The site on this bacterial BrnT family toxin poses a problem of mixed chemistry: nonpolar side chains on its strands lie among charged loops and a helix bearing both acidic and basic residues. A nanobody must cover the nonpolar surface while accommodating the charges around it.

Target sequence: METVFRWDQAKARSNLRRHGVTFEEAASVFRDTLSVTIGDPLHSAEEDRFVTIGRSSRNRTLVVVHLDIRDAIRIISARLAARRERREYEEGTP

Starting nanobody: QVQLVESGGGLVQAGDSLRLSCAASGRNPVIYAMGWFRQAPGKERERVASIFLPLDSLDYADSVKGRFTISRDNAKRTLYLQMNTLKPEDTAVYYCAAIALYNNMYWGQGTQVTVSS

Co-folded model of the target and the binder:
Amino acid sequence: METVFRWDQAKARSNLRRHGVTFEEAASVFRDTLSVTIGDPLHSAEEDRFVTIGRSSRNRTLVVVHLDIRDAIRIISARLAARRERREYEEGTP
Amino acid sequence: QVQLVESGGGLVQAGDSLRLSCAASGRNPVIYAMGWFRQAPGKERERVASIFLPLDSLDYADSVKGRFTISRDNAKRTLYLQMNTLKPEDTAVYYCAAIALYNNMYWGQGTQVTVSS
């Protein structure tokens, strides 16, 4: 079963320029069975937003911001995890 | 342990302003969302305002849009809620909340806001 990923091309280009991460690499984080997804239960109303932290196909720890829309994942931004984020992710992973 | 402490509540008249503060102390984990909730007697707790930190995205309940402003001072580890043009319907205990990795959620003990007509 294949997960569908979507994104705005202009947003993907801006993200690569600012953060050095393609959205293709960001999508690979969702194959990491140890990835952690954080919902925003504080969010009111519109779209459910999520942060997923995990290892990419390039063996980097990424922070990926996304929406889950029915059967697709819409990637909004992606960046390398900061040192503190990576440490917290690695220390909590079983 | 992260501890959240709200302050700035009190008794005010309709039309007045108040500024609530939520100071964090103890451990300083990476926080991914923060916000304010309120609960009036006999009612369910409702979301008031929130920040989704990875995007700096703000969200407000319809009942407070245009009157309340959420903001944050990272240096002081403090979240604020500026409440303008207060109404008796805003009377509630106001709670601060924060979300860290692995969906760890932290709550303050609350501060009372009472708005008289």
């Amino acid at each position: 079963m294949e997960t569908v990923f979507r994104w705005d091309q202009a947003k993907a280009r801006s993200n690569l320029r600012r953060h050095g991460v393609t959205f293709e690499e960001a999508a690979s984080v969702f194959r990491d069975t140890l990835s952690v997804t954080i919902g925003d239960p504080l969010h009111s109303a519109e779209e459910d937003r999520f942060v997923t932290i995990g290892r990419s196909s390039r063996n980097r720890t990424l922070v990926v911001v996304h929406l889950d829309i029915r059967d697709a994942i819409r990637i909004i931004s992606a960046r390398l995890a900061a040192r503190r984020e990576r440490r917290e992710y690695e220390e909590g992973t079983p | 342990q992260v501890q959240l402490v709200e302050s700035g509540g009190g008794l005010v008249q309709a039309g007045d302003s108040l500024r609530l503060s939520c100071a964090a102390s103890g451990r300083n984990p990476v926080i991914y969302a923060m916000g304010w909730f309120r609960q009036a007697p006999g009612k369910e707790r409702e979301r008031v305002a929130s920040i989704f930190l990875p995007l700096d995205s703000l969200d407000y309940a319809d009942s407070v849009k245009g009157r309340f402003t959420i903001s944050r001072d990272n240096a002081k580890r403090t979240l604020y809620l500026q409440m303008n043009t207060l109404k008796p319907e805003d009377t509630a205990v106001y709670y601060c909340a924060a979300i860290a990795l692995y969906n760890n959620m932290y709550w303050g003990q609350g501060t009372q806001v009472t708005v008289s007509s």

All structures and binding outcomes here are predicted by computation, and none is measured. Numbering runs sequentially along each chain and follows no antibody scheme. Each design edits the template, the best nanobody so far, which is kept unless a design improves on it.

P29A/F52W changes CDR1 Pro29, which grazes target Arg84 and Glu88, and CDR2 Phe52, which lies against target Asp40, Arg49, Val51 and Val65. Relative to the template, it is predicted to bind worse. Ala29 brushes only Glu88, while Trp52 keeps the old contacts and adds target Phe50. Either lost proline rigidity or the bulkier ring could be responsible.

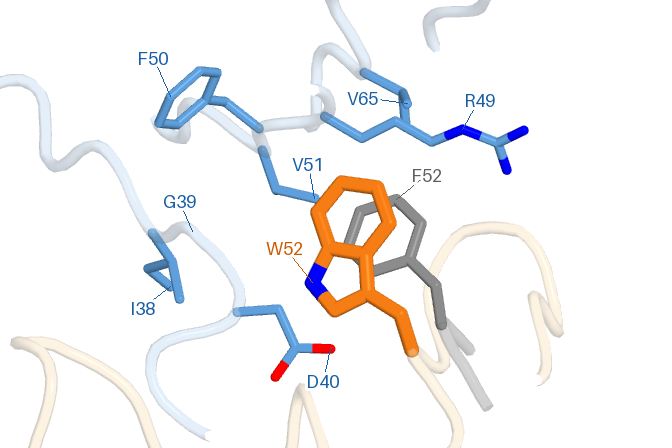
F52W is shown with target Asp40, Arg49, Phe50, Val51 and Val65, with the old side chain gray, the new one orange and target residues blue. Each close-up shows one of several predicted models, with close polar atoms joined by dashes; some don't hold up in repeat predictions, and the text doesn't count them.

A33V enlarges CDR1 Ala33, which lightly contacts target Asp40 and Leu42. The predicted effect on binding is favorable, and this design becomes the template. Val33 only grazes target Gly39, and some contacts elsewhere disappear, so the contacts do not explain the gain.

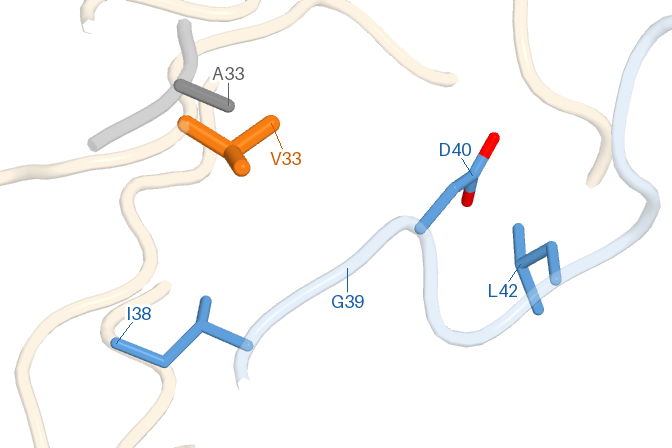
A33V is shown with target Gly39, Asp40 and Leu42.

R27G removes the side chain of CDR1 Arg27, which hydrogen-bonds to the backbone of target Pro94. The prediction is probably no real difference in affinity, so the template stays. Gly27 makes no lasting contact, while binder Tyr102 regains a bond to the target Thr93 backbone. The arginine's bond appears dispensable.

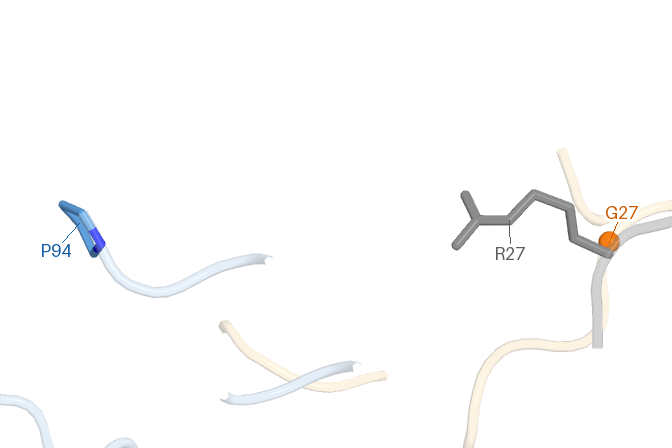
R27G is shown with target Pro94.

Y32S shortens CDR1 Tyr32, which covers target Ile38, Val51 and Ile53 and hydrogen-bonds to Glu85. This design is expected to bind far worse than the template, and no reliable complex emerges. Serine presumably can neither cover the nonpolar patch nor reach the glutamate.

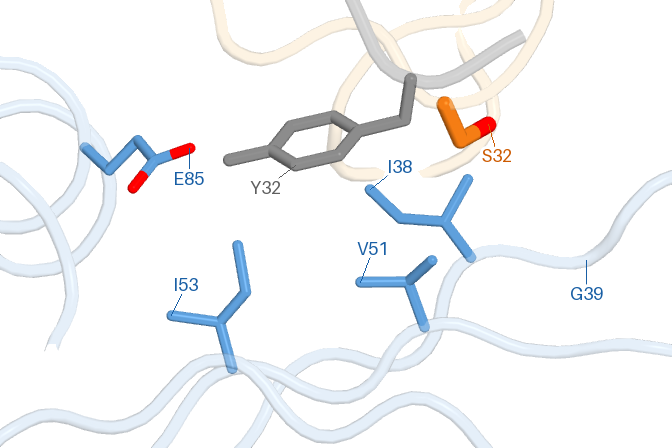
Y32S is shown with target Ile38, Val51, Ile53 and Glu85.

F52W/I99V alters Phe52, now against target Arg49, Phe50, Val51 and Val65, and CDR3 Ile99, which rests on target Pro41. The modelled effect on binding is detrimental. Trp52 gains target Gly39 and Asp40 but loses Val65, Val99 retains Pro41, and binder Tyr32 loses its bond to target Glu85. Both Trp52 designs fare worse, hinting at an oversized ring, although neither isolates it.

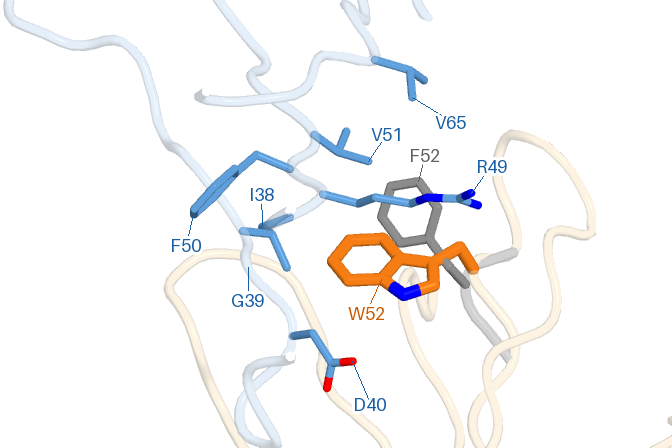
F52W is shown with target Gly39, Asp40, Arg49, Phe50, Val51 and Val65.

L55D/Y102W replaces CDR2 Leu55, which contacts target Val65, and CDR3 Tyr102, which meets target Val36, Tyr89 and Gly92 and bonds to the Tyr89 backbone. The prediction is a gain in affinity, and both edits enter the template. Asp55 forms a salt bridge with target Arg49, while Trp102 gives up the hydrogen bond but extends to target Pro94. Charge pairing and broader ring contact may each contribute.

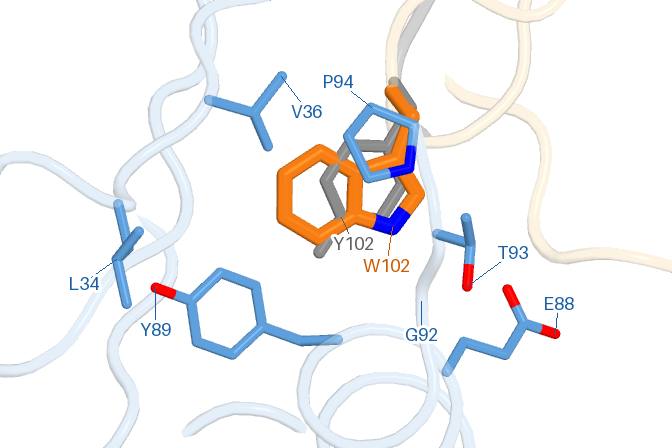
Y102W is shown with target Val36, Tyr89, Gly92 and Pro94.

V30I/N103D changes CDR1 Val30, which sits against target Arg84, Glu85 and Glu88, and CDR3 Asn103, which bonds to the target Thr37 backbone. Predicted binding is weaker than the template's. Ile30 keeps its neighbors but loses a backbone bond to Glu88, Asp103 disengages, and the salt bridge of binder Asp55 disappears. Aspartate cannot donate a side-chain hydrogen bond, which may account for part of the loss.

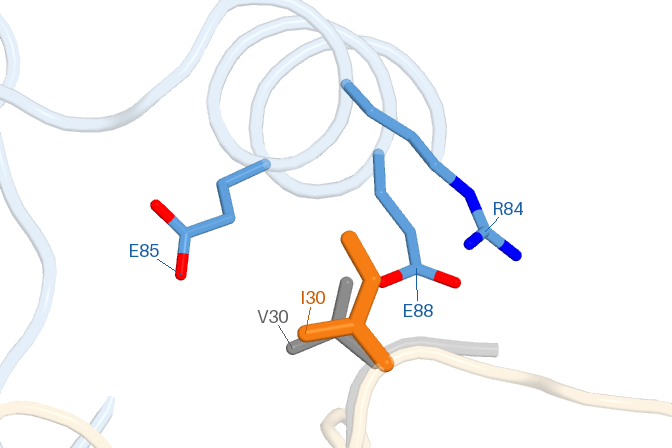
V30I is shown with target Arg84, Glu85 and Glu88.

V33N/W102R replaces Val33, lightly touching target Ile38 and Gly39, and Trp102, spread over target Val36, Tyr89, Gly92 and Pro94. The computed effect on binding is strongly detrimental, with no dependable docked structure. Both edits bring polar groups to largely nonpolar surface, and either could be the cause.

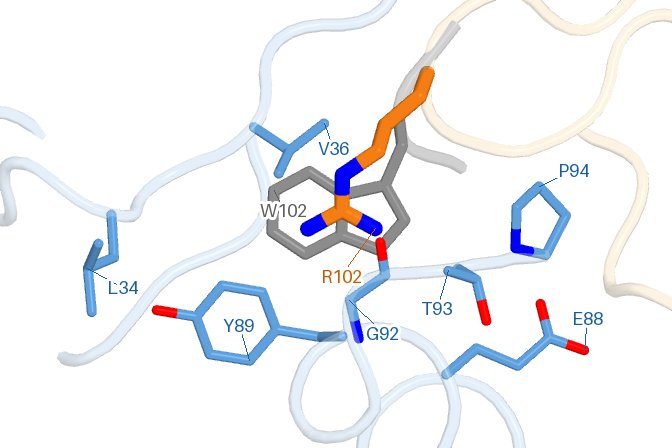
W102R is shown with target Val36, Tyr89, Gly92 and Pro94.

W102V alone places a small nonpolar residue at the same Trp102 patch. The prediction is a loss in affinity. Val102 merely skims target Glu88 and Gly92, and binder Asn103 loses its bond to target Thr37. Nonpolar character seems insufficient without a broad ring's reach.

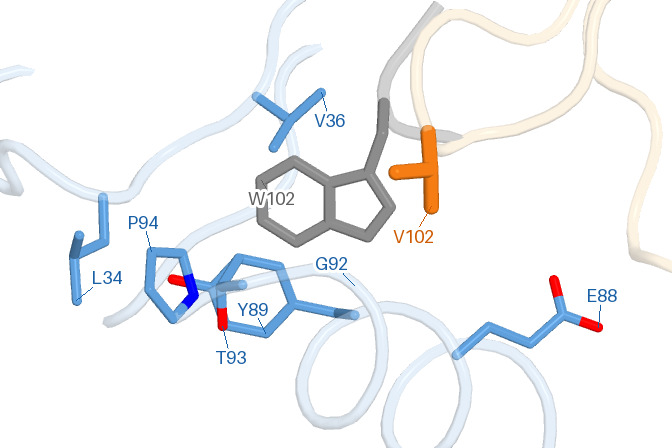
W102V is shown with target Val36, Glu88, Tyr89, Gly92 and Pro94.

I99F puts an aromatic ring in place of Ile99, beside target Pro41. Relative to the template, it is expected to bind worse. Phe99 still meets Pro41 and the framework gains contacts, but binder Tyr32 loses its Glu85 bond and binder Phe52 leaves target Val51. The extra bulk may shift the nanobody's seating.

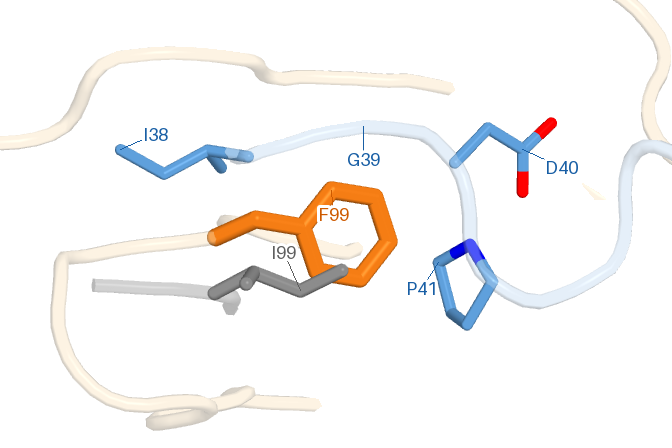
I99F is shown with target Ile38, Gly39, Asp40 and Pro41.

D55N neutralizes Asp55, the salt-bridge partner of target Arg49. The predicted effect on binding is unfavorable. Asn55 leaves Arg49 and only brushes target Val65, and binder Arg47 loses its salt bridge to target Asp40. Since the two side chains are similar in size, the negative charge probably matters.

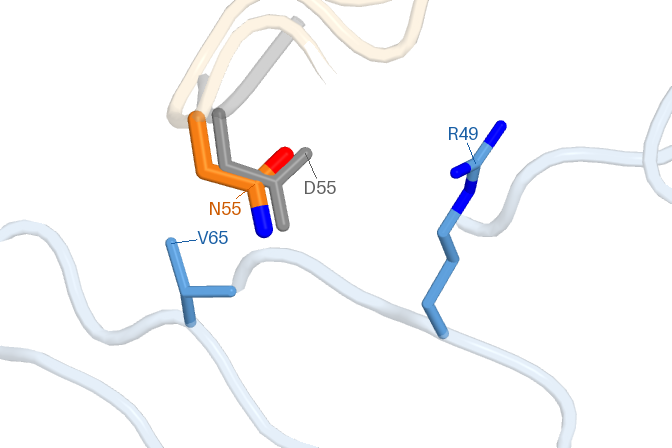
D55N is shown with target Arg49 and Val65.

L101N makes a polar residue of CDR3 Leu101, which nestles among target Val36, Ile53, Glu88 and Tyr89. Modelled affinity falls. Asn101 touches these residues only faintly, and binder Tyr32 again loses its Glu85 bond. A small amide likely suits this mostly nonpolar pocket poorly.

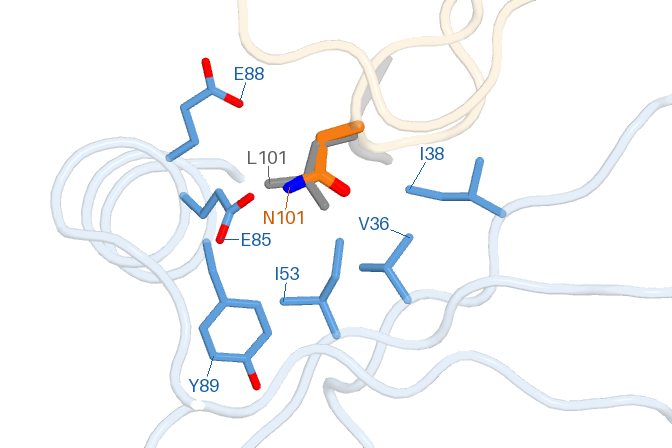
L101N is shown with target Val36, Ile53, Glu88 and Tyr89.

L101R/N103V changes Leu101 in that pocket and Asn103, the partner of the target Thr37 backbone. It is predicted to bind worse than the template. Neither new side chain holds a persistent contact. Arginine is probably costly to bury and valine offers no side-chain hydrogen bond, but their effects cannot be separated.

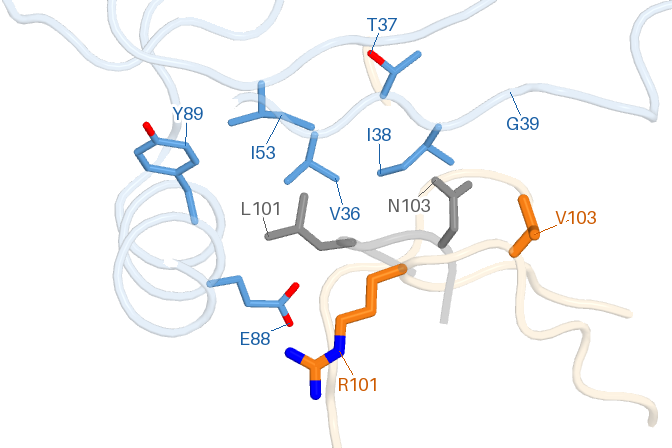
L101R/N103V is shown with target Val36, Thr37, Ile53, Glu88 and Tyr89.

A100Y enlarges CDR3 Ala100, which only grazes target Ile38. The computed effect on binding is severely detrimental. Tyr100 adds no contact, and binder Tyr32 loses its Glu85 bond. The ring may distort the binder's loops, though the contacts hardly explain so large a drop.

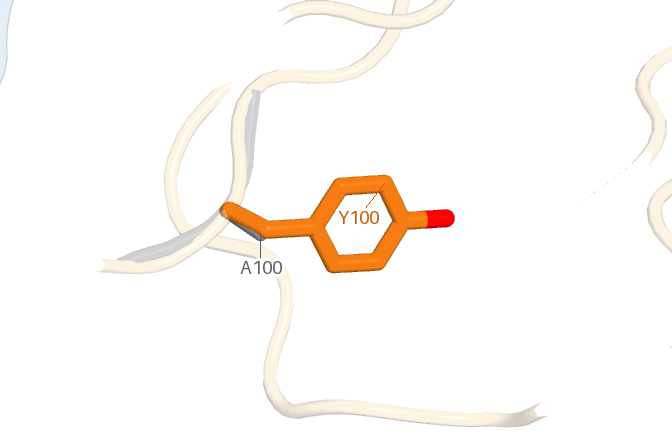
A100Y is shown with no target residue near enough to be drawn.

V30R/A100M replaces Val30, against target Arg84, Glu85 and Glu88, and Ala100, near target Ile38. The prediction is lower affinity. Arg30 forms a salt bridge with Glu85 but approaches target Arg79 and gives up Arg84 and Glu88, while Met100 gains nothing. Repulsion, lost packing or bulk at position 100 may outweigh the new ion pair.

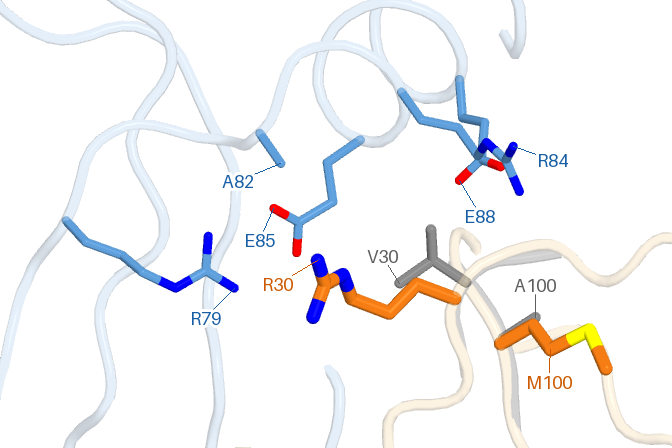
V30R/A100M is shown with target Arg79, Arg84, Glu85 and Glu88.

W102Y/M105E restores tyrosine at the Trp102 patch and changes CDR3 Met105, which has no consistent target contact. Relative to the template, weaker binding is expected. Tyr102 bonds to the target Tyr89 backbone but loses close packing with Tyr89 and Pro94, and Glu105 skims target Pro41. The smaller ring may be responsible, though the added charge could also contribute.

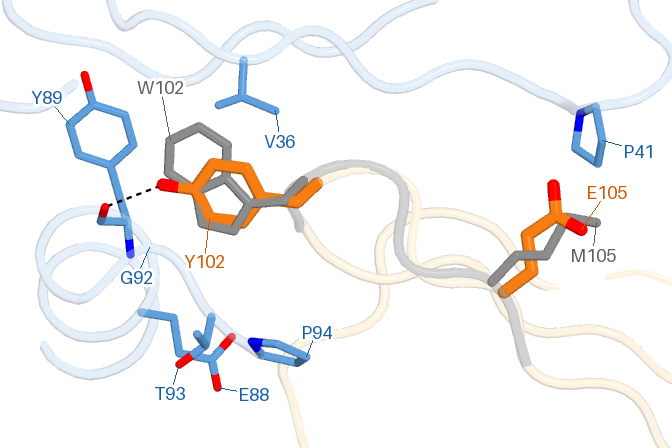
W102Y/M105E is shown with target Val36, Pro41, Tyr89, Gly92 and Pro94.

Y32F removes the hydroxyl through which Tyr32 bonds to target Glu85. The modelled effect on binding is detrimental. Phe32 still covers target Ile38, Val51 and Ile53 but lacks that bond. Together with the serine result, this suggests that both ring and hydroxyl count.

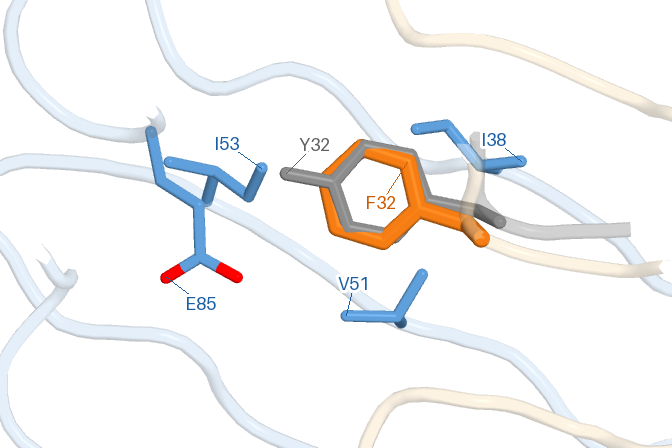
Y32F is shown with target Ile38, Val51, Ile53 and Glu85.

V30N/L101R changes Val30 and Leu101, which both contact the target helix at Glu88. The prediction is a large loss in affinity, and the complex cannot be modelled with confidence. Giving up two nonpolar contacts at once probably undermines this side of the interface.

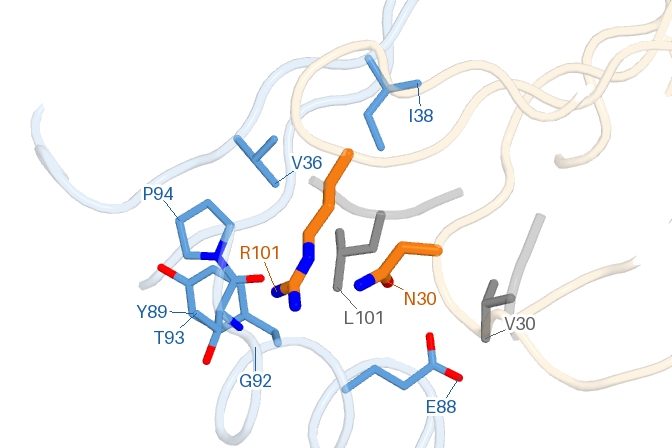
V30N/L101R is laid onto the earlier design's pose, with target Val36, Ile38, Glu88 and Tyr89.

L101M substitutes an unbranched side chain for Leu101, among target Val36, Ile53, Glu88 and Tyr89. It is predicted to bind better and becomes the template. Met101 trades Val36 for target Glu85, and binder Trp102 gains a bond to the Tyr89 backbone. Methionine's flexibility may improve the fit while keeping the pocket's occupant nonpolar.

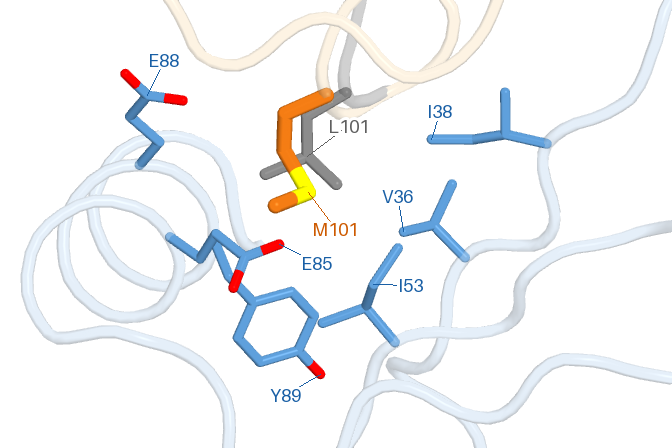
L101M is shown with target Val36, Ile53, Glu85, Glu88 and Tyr89.

The best design overall carries A33V/L55D/L101M/Y102W. It has a confidently modelled interface and is predicted to bind far better than the starting nanobody.

Final nanobody: QVQLVESGGGLVQAGDSLRLSCAASGRNPVIYVMGWFRQAPGKERERVASIFLPDDSLDYADSVKGRFTISRDNAKRTLYLQMNTLKPEDTAVYYCAAIAMWNNMYWGQGTQVTVSS

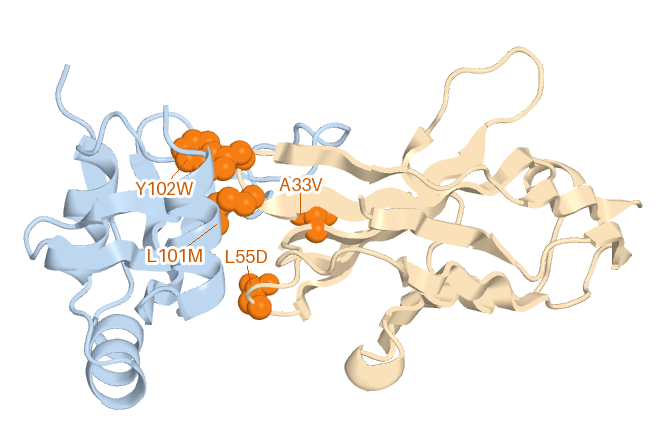
The final complex shows the target in pale blue, the binder in pale orange and the side chains that differ from the start as orange spheres.

For this target, the predictions favor a nonpolar core with a few well-placed polar partners. Binder position 32 suits tyrosine, covering target Ile38, Val51 and Ile53 while bonding to Glu85. Position 101 suits a flexible nonpolar chain between target Ile53 and the helix, position 102 a broad aromatic ring over target Val36, Tyr89 and Pro94, and position 55 an acid facing target Arg49. Binder Val33 is preferred to alanine for unclear reasons. Val30, Phe52 and Asn103 of the binder are worth retaining, although they are changed only in combinations, whereas Arg27 appears expendable. The predictions disfavor aromatic bulk at binder positions 99 and 100, small side chains at 32 and 102, and the polar or charged replacements tried at 101.